Interviewer: The target is a response regulator receiver domain protein from Planctomycetes bacterium Pan216: MSHWILVVDHQPRSRHLLREELERDFHVVAPESGRAARRLLEDMIFDLAIIDMRLPDVNVPEWLDDIGDHTAFFALADEGELVSASHILLDALHYGAERVFEKNVPAHYILDSVRAYFESDCFADRQACRKVPMRFVQKHAACV

The starting binder is a nanobody: EVQLVESGGGLVQAGGSLRLSCVASGIPLRLVLMAWYRQPPGNERDWVATILGELKKYADSVKGRFTVSRDNAKNTLYLQMNSLEPEDTATYYCWDQALQIWGQGTLVTVSS

Predicted starting complex, target first:
Amino acid sequence: MSHWILVVDHQPRSRHLLREELERDFHVVAPESGRAARRLLEDMIFDLAIIDMRLPDVNVPEWLDDIGDHTAFFALADEGELVSASHILLDALHYGAERVFEKNVPAHYILDSVRAYFESDCFADRQACRKVPMRFVQKHAACV
Amino acid sequence: EVQLVESGGGLVQAGGSLRLSCVASGIPLRLVLMAWYRQPPGNERDWVATILGELKKYADSVKGRFTVSRDNAKNTLYLQMNSLEPEDTATYYCWDQALQIWGQGTLVTVSS
């Protein structure tokens, strides 16, 4: 069964590259904004969301606090002038991100990570895999 | 293809130092979360250190003695281990968070 992925990235080029790479294996919906993504999550069920932490039109930490309990997600972040990508991504792990990436990672690396995630025991037992202690960066990649 | 290969383990006397290496193929280490774990004989793997970009975190048991670092040009992760104690005896592994893969490990033995 092919899984459904929501890609939330306001930058057209990176959104397009990631969508095309993931569509090789999966059903992908890639809205142009955080607001559009929020509406989609109200009406549709996704097996995974891939979310840029630096969206211009939503407060991402507040939004992730709302959705993290019922939608598994990966977090992406670029380096920024005020807050480093590392700090934002560490915060995303605290909010329950399953995986984190600096945004310039090649799209095929993200595809491979999505494949590994859907094949994991962690995905099969979604409750056990959603919360990762920030201090440990996962003894067994979020689950045992 | 991503592959992780650890090296640099060996026998060392207590109080000594050792540097472990983990050569990664297929991804730039700067862009991903990487960690070192260790497995003492007969025990589970324990977290040692994490690196993500410039951010570094350490287990309390090694803080101040161990340093994680990265050489982006060689795509190699390092663990510098100083003031080694017999309790540091373990097989040491590097780990890629995004793909959830381990290296094969390198054995460190610290003698009294």

How does it sit?

Designer: All structures and outcomes here are computational predictions, with nothing measured, and numbering runs sequentially along each chain, without an antibody scheme. CDR1 lies against the target's Glu102, Asn104, Val105 and Tyr109, while CDR2 rests on the target helix carrying Ser86, Leu89 and Leu90. CDR3 hydrogen-bonds to the target backbone at Glu98 and Val100 and reaches a second helix around Ser113. The binder's framework Asp60 forms a salt bridge with target Arg135.

Interviewer: Each step edits the parent sequence, meaning the best binder so far. What about Leu55Ala + Ala98Pro + Leu99His?

Designer: In CDR2, Leu55 touches target Ser86 and Leu90. In CDR3, Ala98 hydrogen-bonds through its backbone to target Arg99 and Ser113, and Leu99 lies against target Tyr109, Asp112 and Ser113. Predicted binding is much weaker, with no reliable pose. Giving up both leucines may cost too much nonpolar contact.

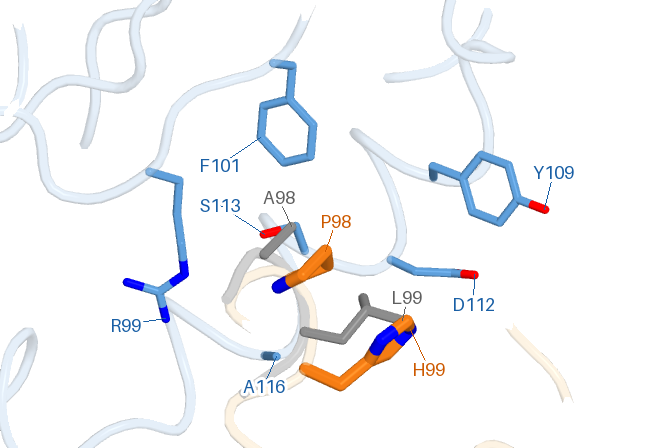
Ala98Pro + Leu99His near target Arg99, Tyr109 and Ser113, with old side chains gray, new ones orange and target residues blue. Here and below, any dashes link polar atoms that lie close in one sampled model; the text goes by what most predictions agree on, which may be fewer bonds.

Interviewer: And Gly53Asn + Glu54Phe + Asp96Phe?

Designer: The CDR2 pair only grazes target Ser86, with Gly53 also near target Glu102, while CDR3's Asp96 hydrogen-bonds to target Tyr109. Predicted affinity decreases sharply, and the placement becomes uncertain. Phenylalanine cannot keep that bond, and the loop may need glycine's flexibility.

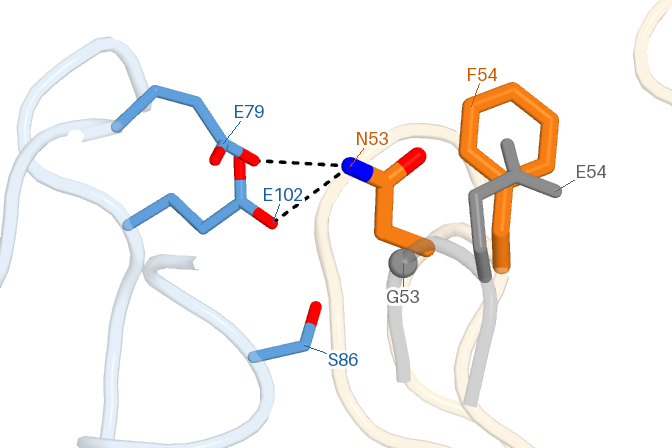
Gly53Asn + Glu54Phe beside target Ser86 and Glu102.

Interviewer: What happens in CDR1 with Arg30Phe + Leu31Asp?

Designer: Arg30 brushes target Glu102. Leu31 pairs backbones with that glutamate and nestles against target Asn104 and Val105. The predicted effect is negative. Phe30 finds no lasting contact, and Asp31 hydrogen-bonds to Asn104 but loses the backbone pairing. Its negative charge sits close to Glu102, so repulsion probably contributes.

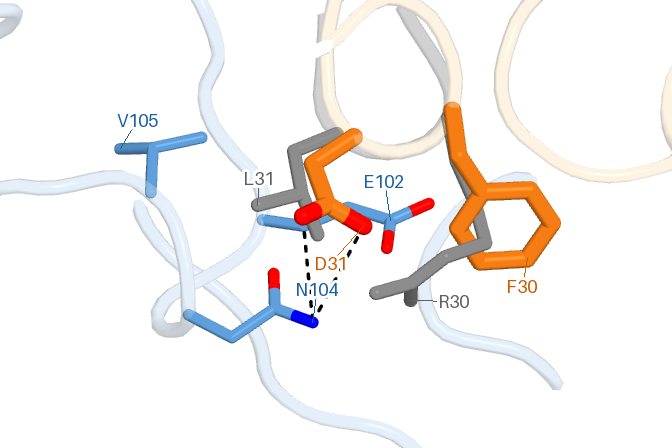
Arg30Phe + Leu31Asp near target Glu102, Asn104 and Val105.

Interviewer: How about Glu54His + Asp96Trp + Gln100Trp?

Designer: Glu54 hardly meets target Ser86, Asp96 bonds to target Tyr109, and CDR3's Gln100 leans on target Arg99. This is predicted to be strongly deleterious. No trustworthy pose emerges, perhaps because the tryptophans crowd CDR3.

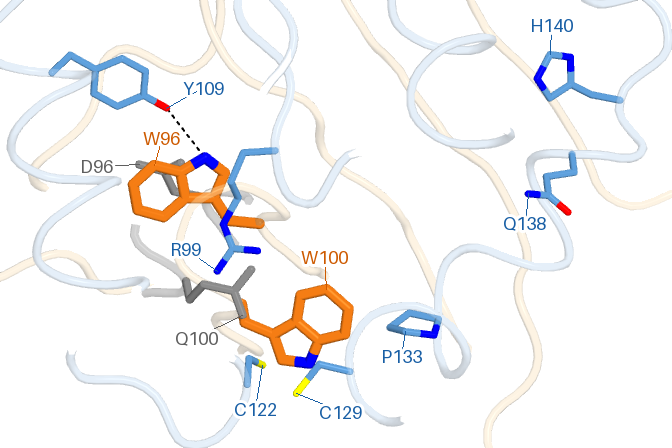
Asp96Trp + Gln100Trp with target Arg99, Tyr109 and Pro133.

Interviewer: And Arg30Gln + Leu99His + Gln100Asn?

Designer: Arg30 skims target Glu102, Leu99 covers the target helix around Ser113, and Gln100 touches target Arg99. Predicted affinity is far lower, and the binder has no clear placement. Polar His99 recurs from the first step, making it a suspect, though it is not isolated.

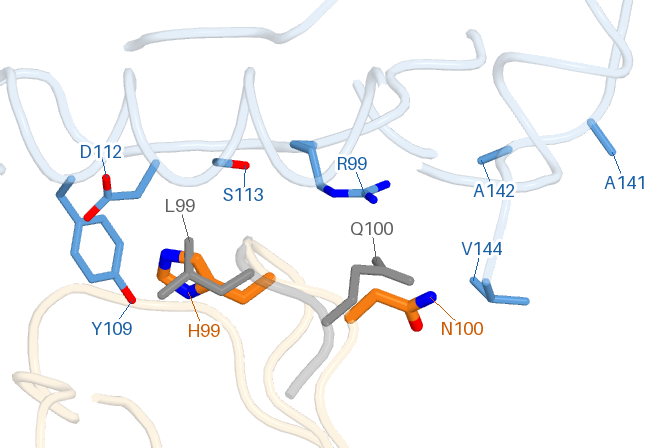
Leu99His + Gln100Asn near target Arg99, Asp112 and Ser113.

Interviewer: What does Val32Thr + Thr50Val + Leu99Met do?

Designer: Val32 in CDR1 touches target Tyr109, Thr50 in CDR2 has no stable partner, and Leu99 meets target Tyr109, Asp112 and Ser113. Predicted affinity increases, and this becomes the parent sequence. The pose shifts: Thr32 has no persistent contact, Met99 keeps Asp112 and Ser113, and the binder's Val50 and Leu33 both meet target Phe136. In the framework, Tyr37 bonds to the backbone of target Pro133, and Asp46 forms a salt bridge with target Arg135. Swapping threonine's hydroxyl for a methyl plausibly suits the Phe136 ring, but the edits share the credit.

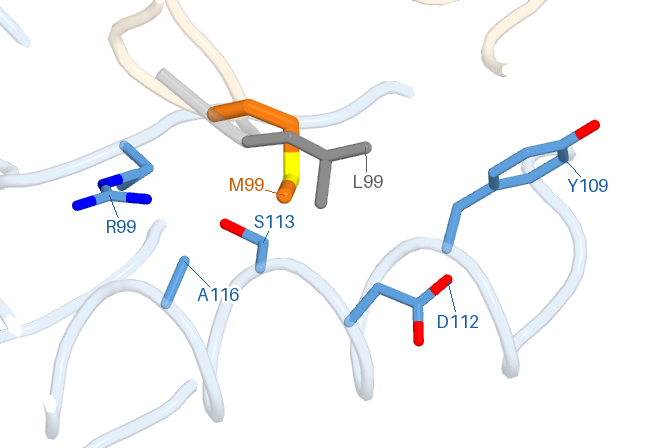
Leu99Met beside target Tyr109, Asp112 and Ser113.

Interviewer: What follows from Val50Thr + Ala98Pro?

Designer: Val50 rests on target Phe136, while Ala98 touches target Phe101 and bonds to target Arg99 and Ser113. Predicted binding is weaker. Pro98 keeps those contacts and adds target Tyr109, but the binder's Thr50, Leu33 and Trp47 all lose Phe136, and the Asp46 salt bridge goes. That suggests a nonpolar position 50 helps hold this patch together, though proline could also contribute.

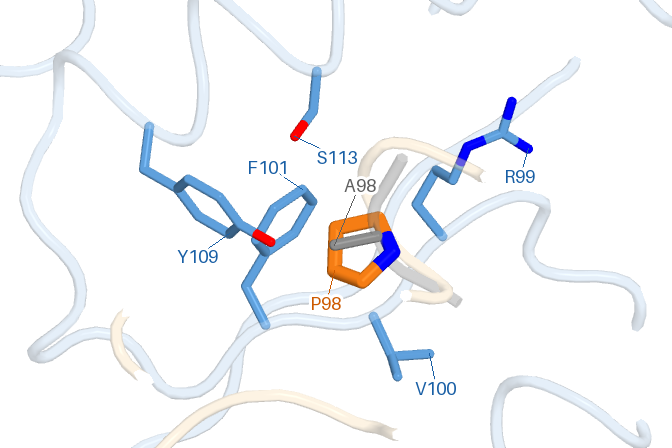
Ala98Pro among target Arg99, Phe101, Tyr109 and Ser113.

Interviewer: And Ile27Asn + Leu33Ile, both in CDR1?

Designer: Ile27 lies against target Tyr109, and Leu33 against target Phe136. The predicted effect is strongly negative, leaving no dependable pose. Asparagine offers an aromatic ring less nonpolar surface, and isoleucine branches nearer the backbone, which may spoil the fit.

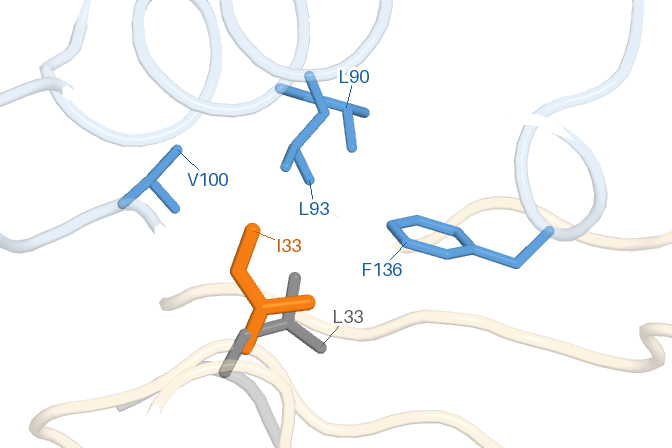
Leu33Ile near target Leu93, Val100 and Phe136.

Interviewer: How does Pro28Leu + Leu33Arg + Leu55Lys fare?

Designer: CDR1's Pro28 contacts target Tyr109, Leu33 contacts target Phe136, and Leu55 covers target Ser86, His87 and Leu90. Predicted affinity falls steeply, and the orientation is unresolved. Placing positive charges against largely nonpolar patches is a likely cost.

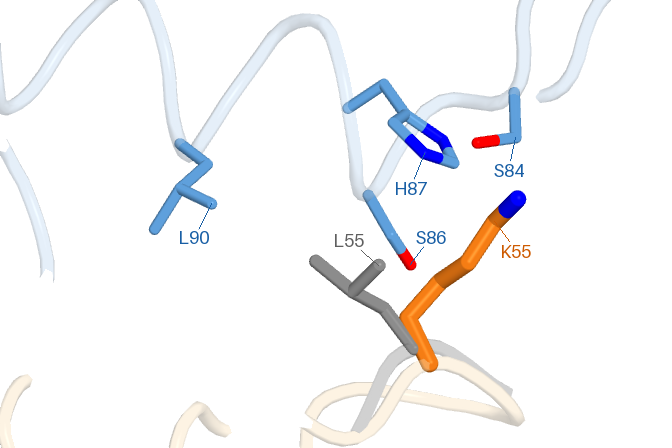
Leu55Lys overlaid on the parent's pose, beside target Ser86, His87 and Leu90.

Interviewer: What about Glu54Ser + Leu55Val + Gln97Asn?

Designer: Glu54 grazes target Ser86, and Leu55 spans the same helix. CDR3's Gln97 hydrogen-bonds to the backbone of target Glu98 and Val100. Predicted binding is far weaker. Ser54 remains peripheral, Val55 loses target His87, and Asn97 keeps the Val100 bond but not the one to Glu98. The binder's Lys57 and Trp95 also let go of target Phe136 and Met134, respectively. Valine and asparagine may simply be too short here.

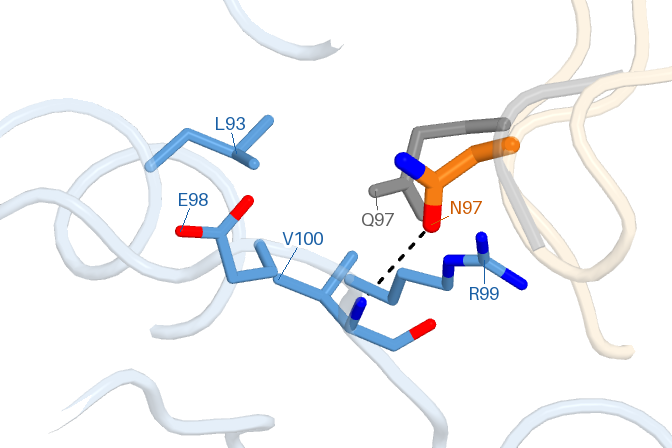
Gln97Asn beside target Glu98, Arg99 and Val100.

Interviewer: And Pro28Trp + Gly53Glu + Ala98Asp?

Designer: Pro28 sits on target Tyr109, Gly53 lies near target Ser86 and Glu102, and Ala98 tucks against target Phe101. The combination is predicted to be highly deleterious, with no convincing pose. Glu53 could repel Glu102, and Asp98 would put charge against a nonpolar ring.

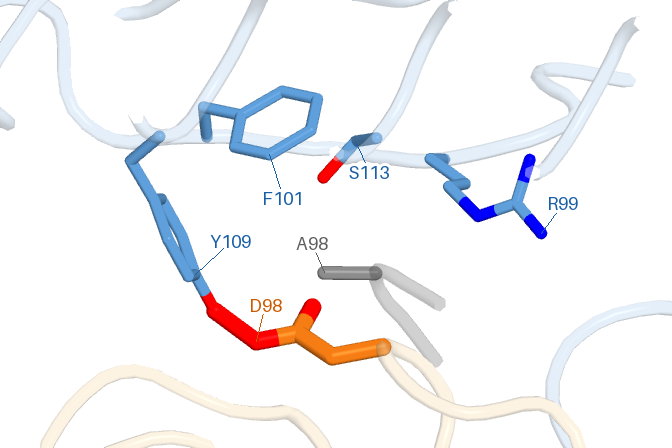
Ala98Asp near target Arg99, Phe101 and Ser113.

Interviewer: What comes of Ile27Tyr + Leu31Phe + Leu52Gly?

Designer: Ile27 touches target Tyr109, and Leu31 now touches target Val105. CDR2's Leu52 rests on target Ser86 and bonds to it through its backbone. Predicted affinity is much lower, and the docking is uncertain. Glycine removes the side chain that meets that helix, though either new ring could also matter.

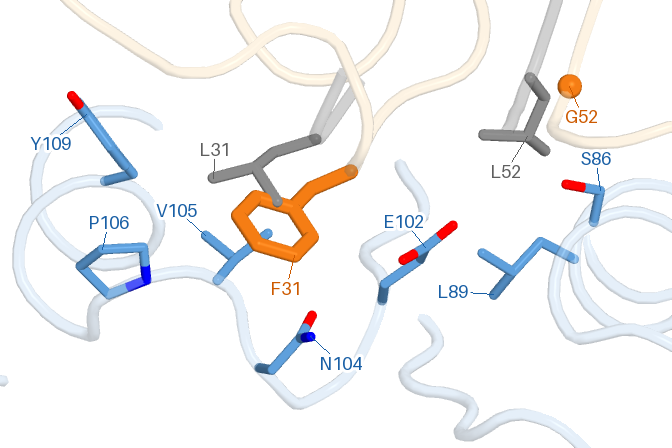
Leu31Phe + Leu52Gly with target Ser86, Leu89 and Val105.

Interviewer: And Leu31Tyr + Gln100Asn?

Designer: Leu31 leans on target Val105, and Gln100 on target Arg99. Predicted binding is much stronger, so both edits enter the parent sequence. Tyr31 spreads across target Asn104, Val105 and Pro106 and restores the backbone pairing with target Glu102, while Asn100 only brushes target Arg99 and Val132. The binder's Thr32 gains target Phe101, and Leu52 regains target Leu89. The broad ring probably seats CDR1 better on this loop, although a contribution from Asn100 cannot be excluded.

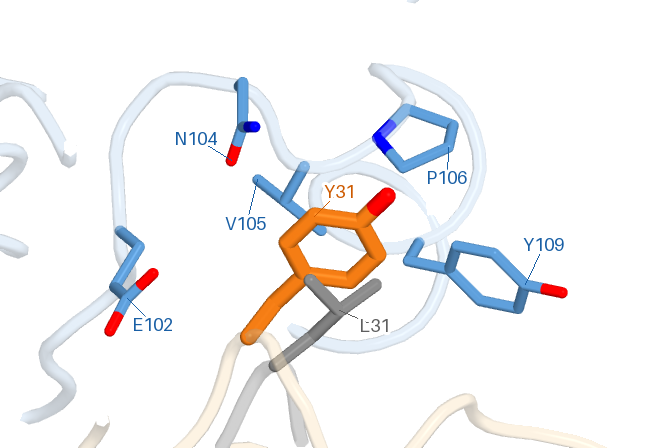
Leu31Tyr beside target Glu102, Asn104, Val105 and Pro106.

Interviewer: How about Tyr31Pro + Leu55Val?

Designer: Tyr31 holds that target loop, and Leu55 covers target Ser86, His87 and Leu90. Predicted affinity decreases greatly, without a credible pose. Proline lacks both the aromatic surface and a backbone NH for hydrogen bonding, and valine again shortens CDR2's reach.

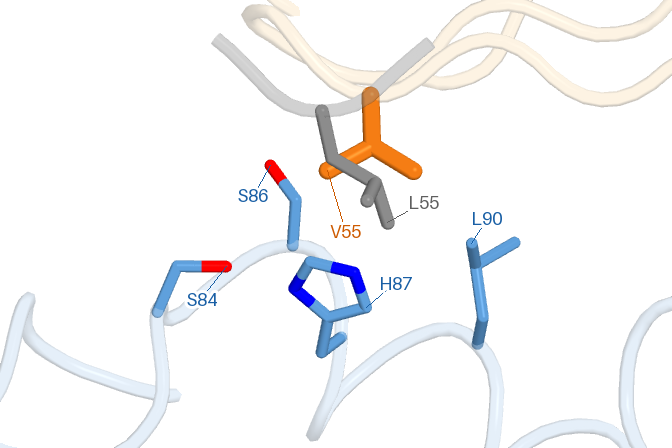
Leu55Val near target Ser86, His87 and Leu90.

Interviewer: What happens with Ile27Phe + Leu33Thr + Leu52Phe?

Designer: Ile27 now only skims target Tyr109, Leu33 meets target Phe136, and Leu52 meets target Ser86 and Leu89. The predicted effect is heavily negative, and no arrangement is well supported. Threonine may offer Phe136 too little nonpolar surface, while Phe52 may fit the helix poorly.

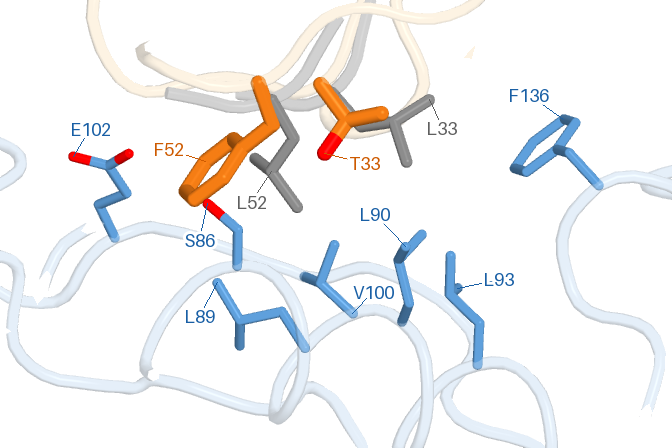
Leu33Thr + Leu52Phe overlaid on the parent's pose, near target Ser86, Leu89 and Phe136.

Interviewer: And Leu52Met + Met99Tyr + Asn100Val?

Designer: Leu52 contacts target Ser86 and Leu89, Met99 contacts target Asp112 and Ser113, and Asn100 lies loosely by target Arg99 and Val132. Predicted binding weakens greatly. With the pose in doubt, contacts cannot explain it, though a rigid tyrosine might not fit where flexible methionine does.

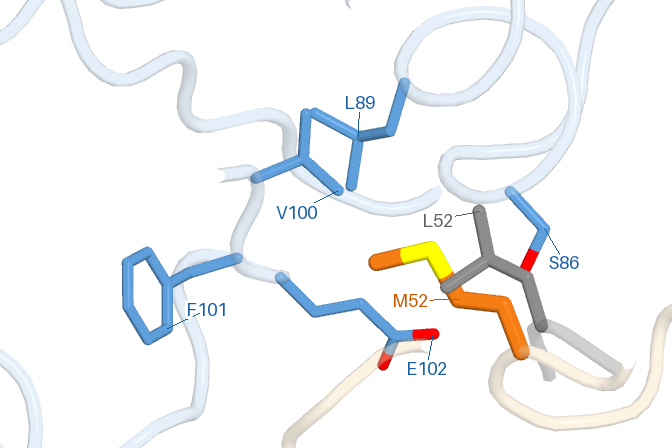
Leu52Met beside target Ser86, Leu89 and Glu102.

Interviewer: What does Pro28Ser + Leu33Tyr do?

Designer: Pro28 rests on target Tyr109, and Leu33 on target Phe136. Predicted affinity is far lower. Ser28 scarcely reaches Tyr109, while Tyr33 moves to target Leu89 and Val100 and hydrogen-bonds to target Glu102. The pose shifts, costing the binder's Tyr31 its backbone pairing and Thr32 its contact with target Phe101. New contacts, including Met99 with target Ala116, apparently do not compensate.

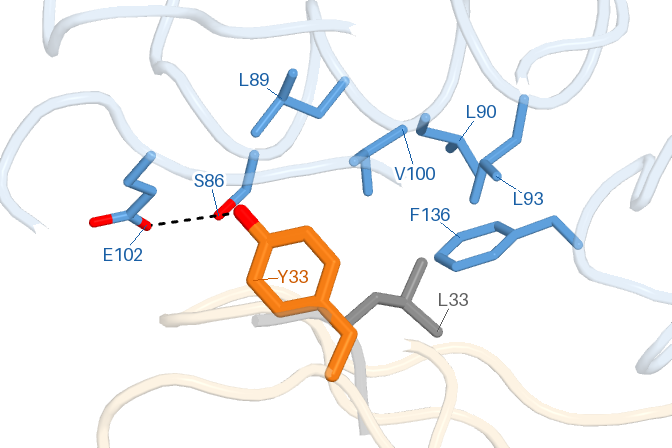
Leu33Tyr among target Leu89, Val100, Glu102 and Phe136.

Interviewer: And Leu55Val + Met99His?

Designer: Leu55 lies on target Ser86, His87 and Leu90, and Met99 on target Asp112 and Ser113. This is predicted to be severely deleterious, and the placement is unreliable. Both replacements have appeared in other unfavorable combinations, suggesting that these sites prefer longer nonpolar chains, though neither is isolated.

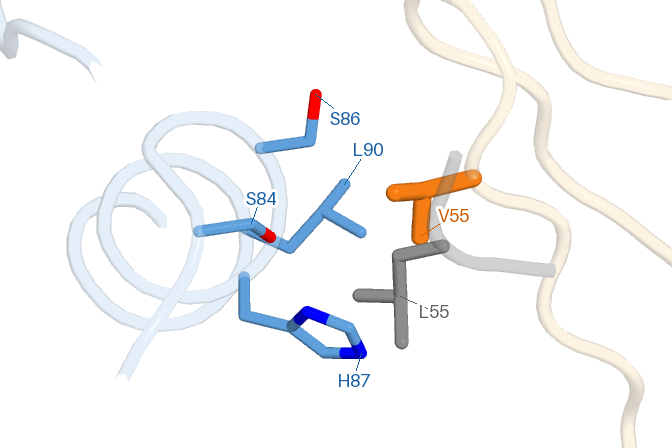
Leu55Val with target Ser84, Ser86, His87 and Leu90.

Interviewer: Which design is best overall?

Designer: The one carrying Leu31Tyr + Val32Thr + Thr50Val + Leu99Met + Gln100Asn, with a confidently modelled interface and far higher predicted affinity than the start: EVQLVESGGGLVQAGGSLRLSCVASGIPLRYTLMAWYRQPPGNERDWVAVILGELKKYADSVKGRFTVSRDNAKNTLYLQMNSLEPEDTATYYCWDQAMNIWGQGTLVTVSS

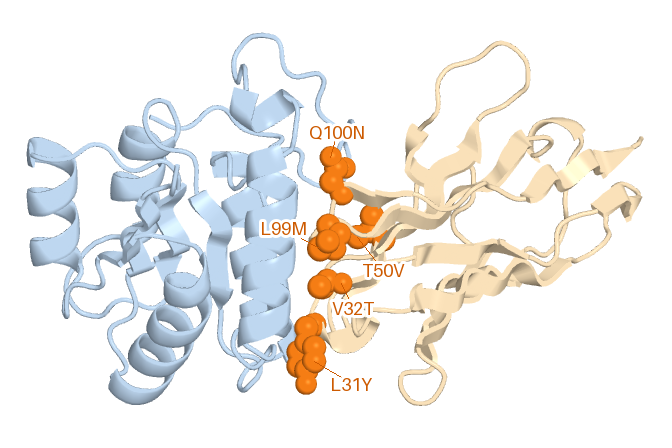
The final complex, with the target pale blue, the binder pale orange and side chains that differ from the start as orange spheres.

Interviewer: So what does this target want from a binder?

Designer: The predictions favor closely fitted nonpolar side chains supported by backbone hydrogen bonds. In CDR1, that means Tyr31 over the target's Asn104 to Pro106 loop, pairing backbones with Glu102, and Pro28 against target Tyr109. Target Phe136 suits a hydrophobic cluster of the binder's Leu33, Trp47 and Val50, with binder Asp46 pairing with target Arg135 nearby. The target helix from Ser86 to Leu90 favors leucines at binder positions 52 and 55. In CDR3, the preference is for Gln97, long enough to reach the target backbone at Glu98, small Ala98 against target Phe101, and flexible Met99 against target Asp112 and Ser113.

The predictions disfavor acids near target Glu102, charges on the nonpolar patches, shorter side chains at binder positions 55 and 97, and large rings or histidine at the CDR3 positions tried. Since every edit comes with others, these preferences remain inferences from combinations.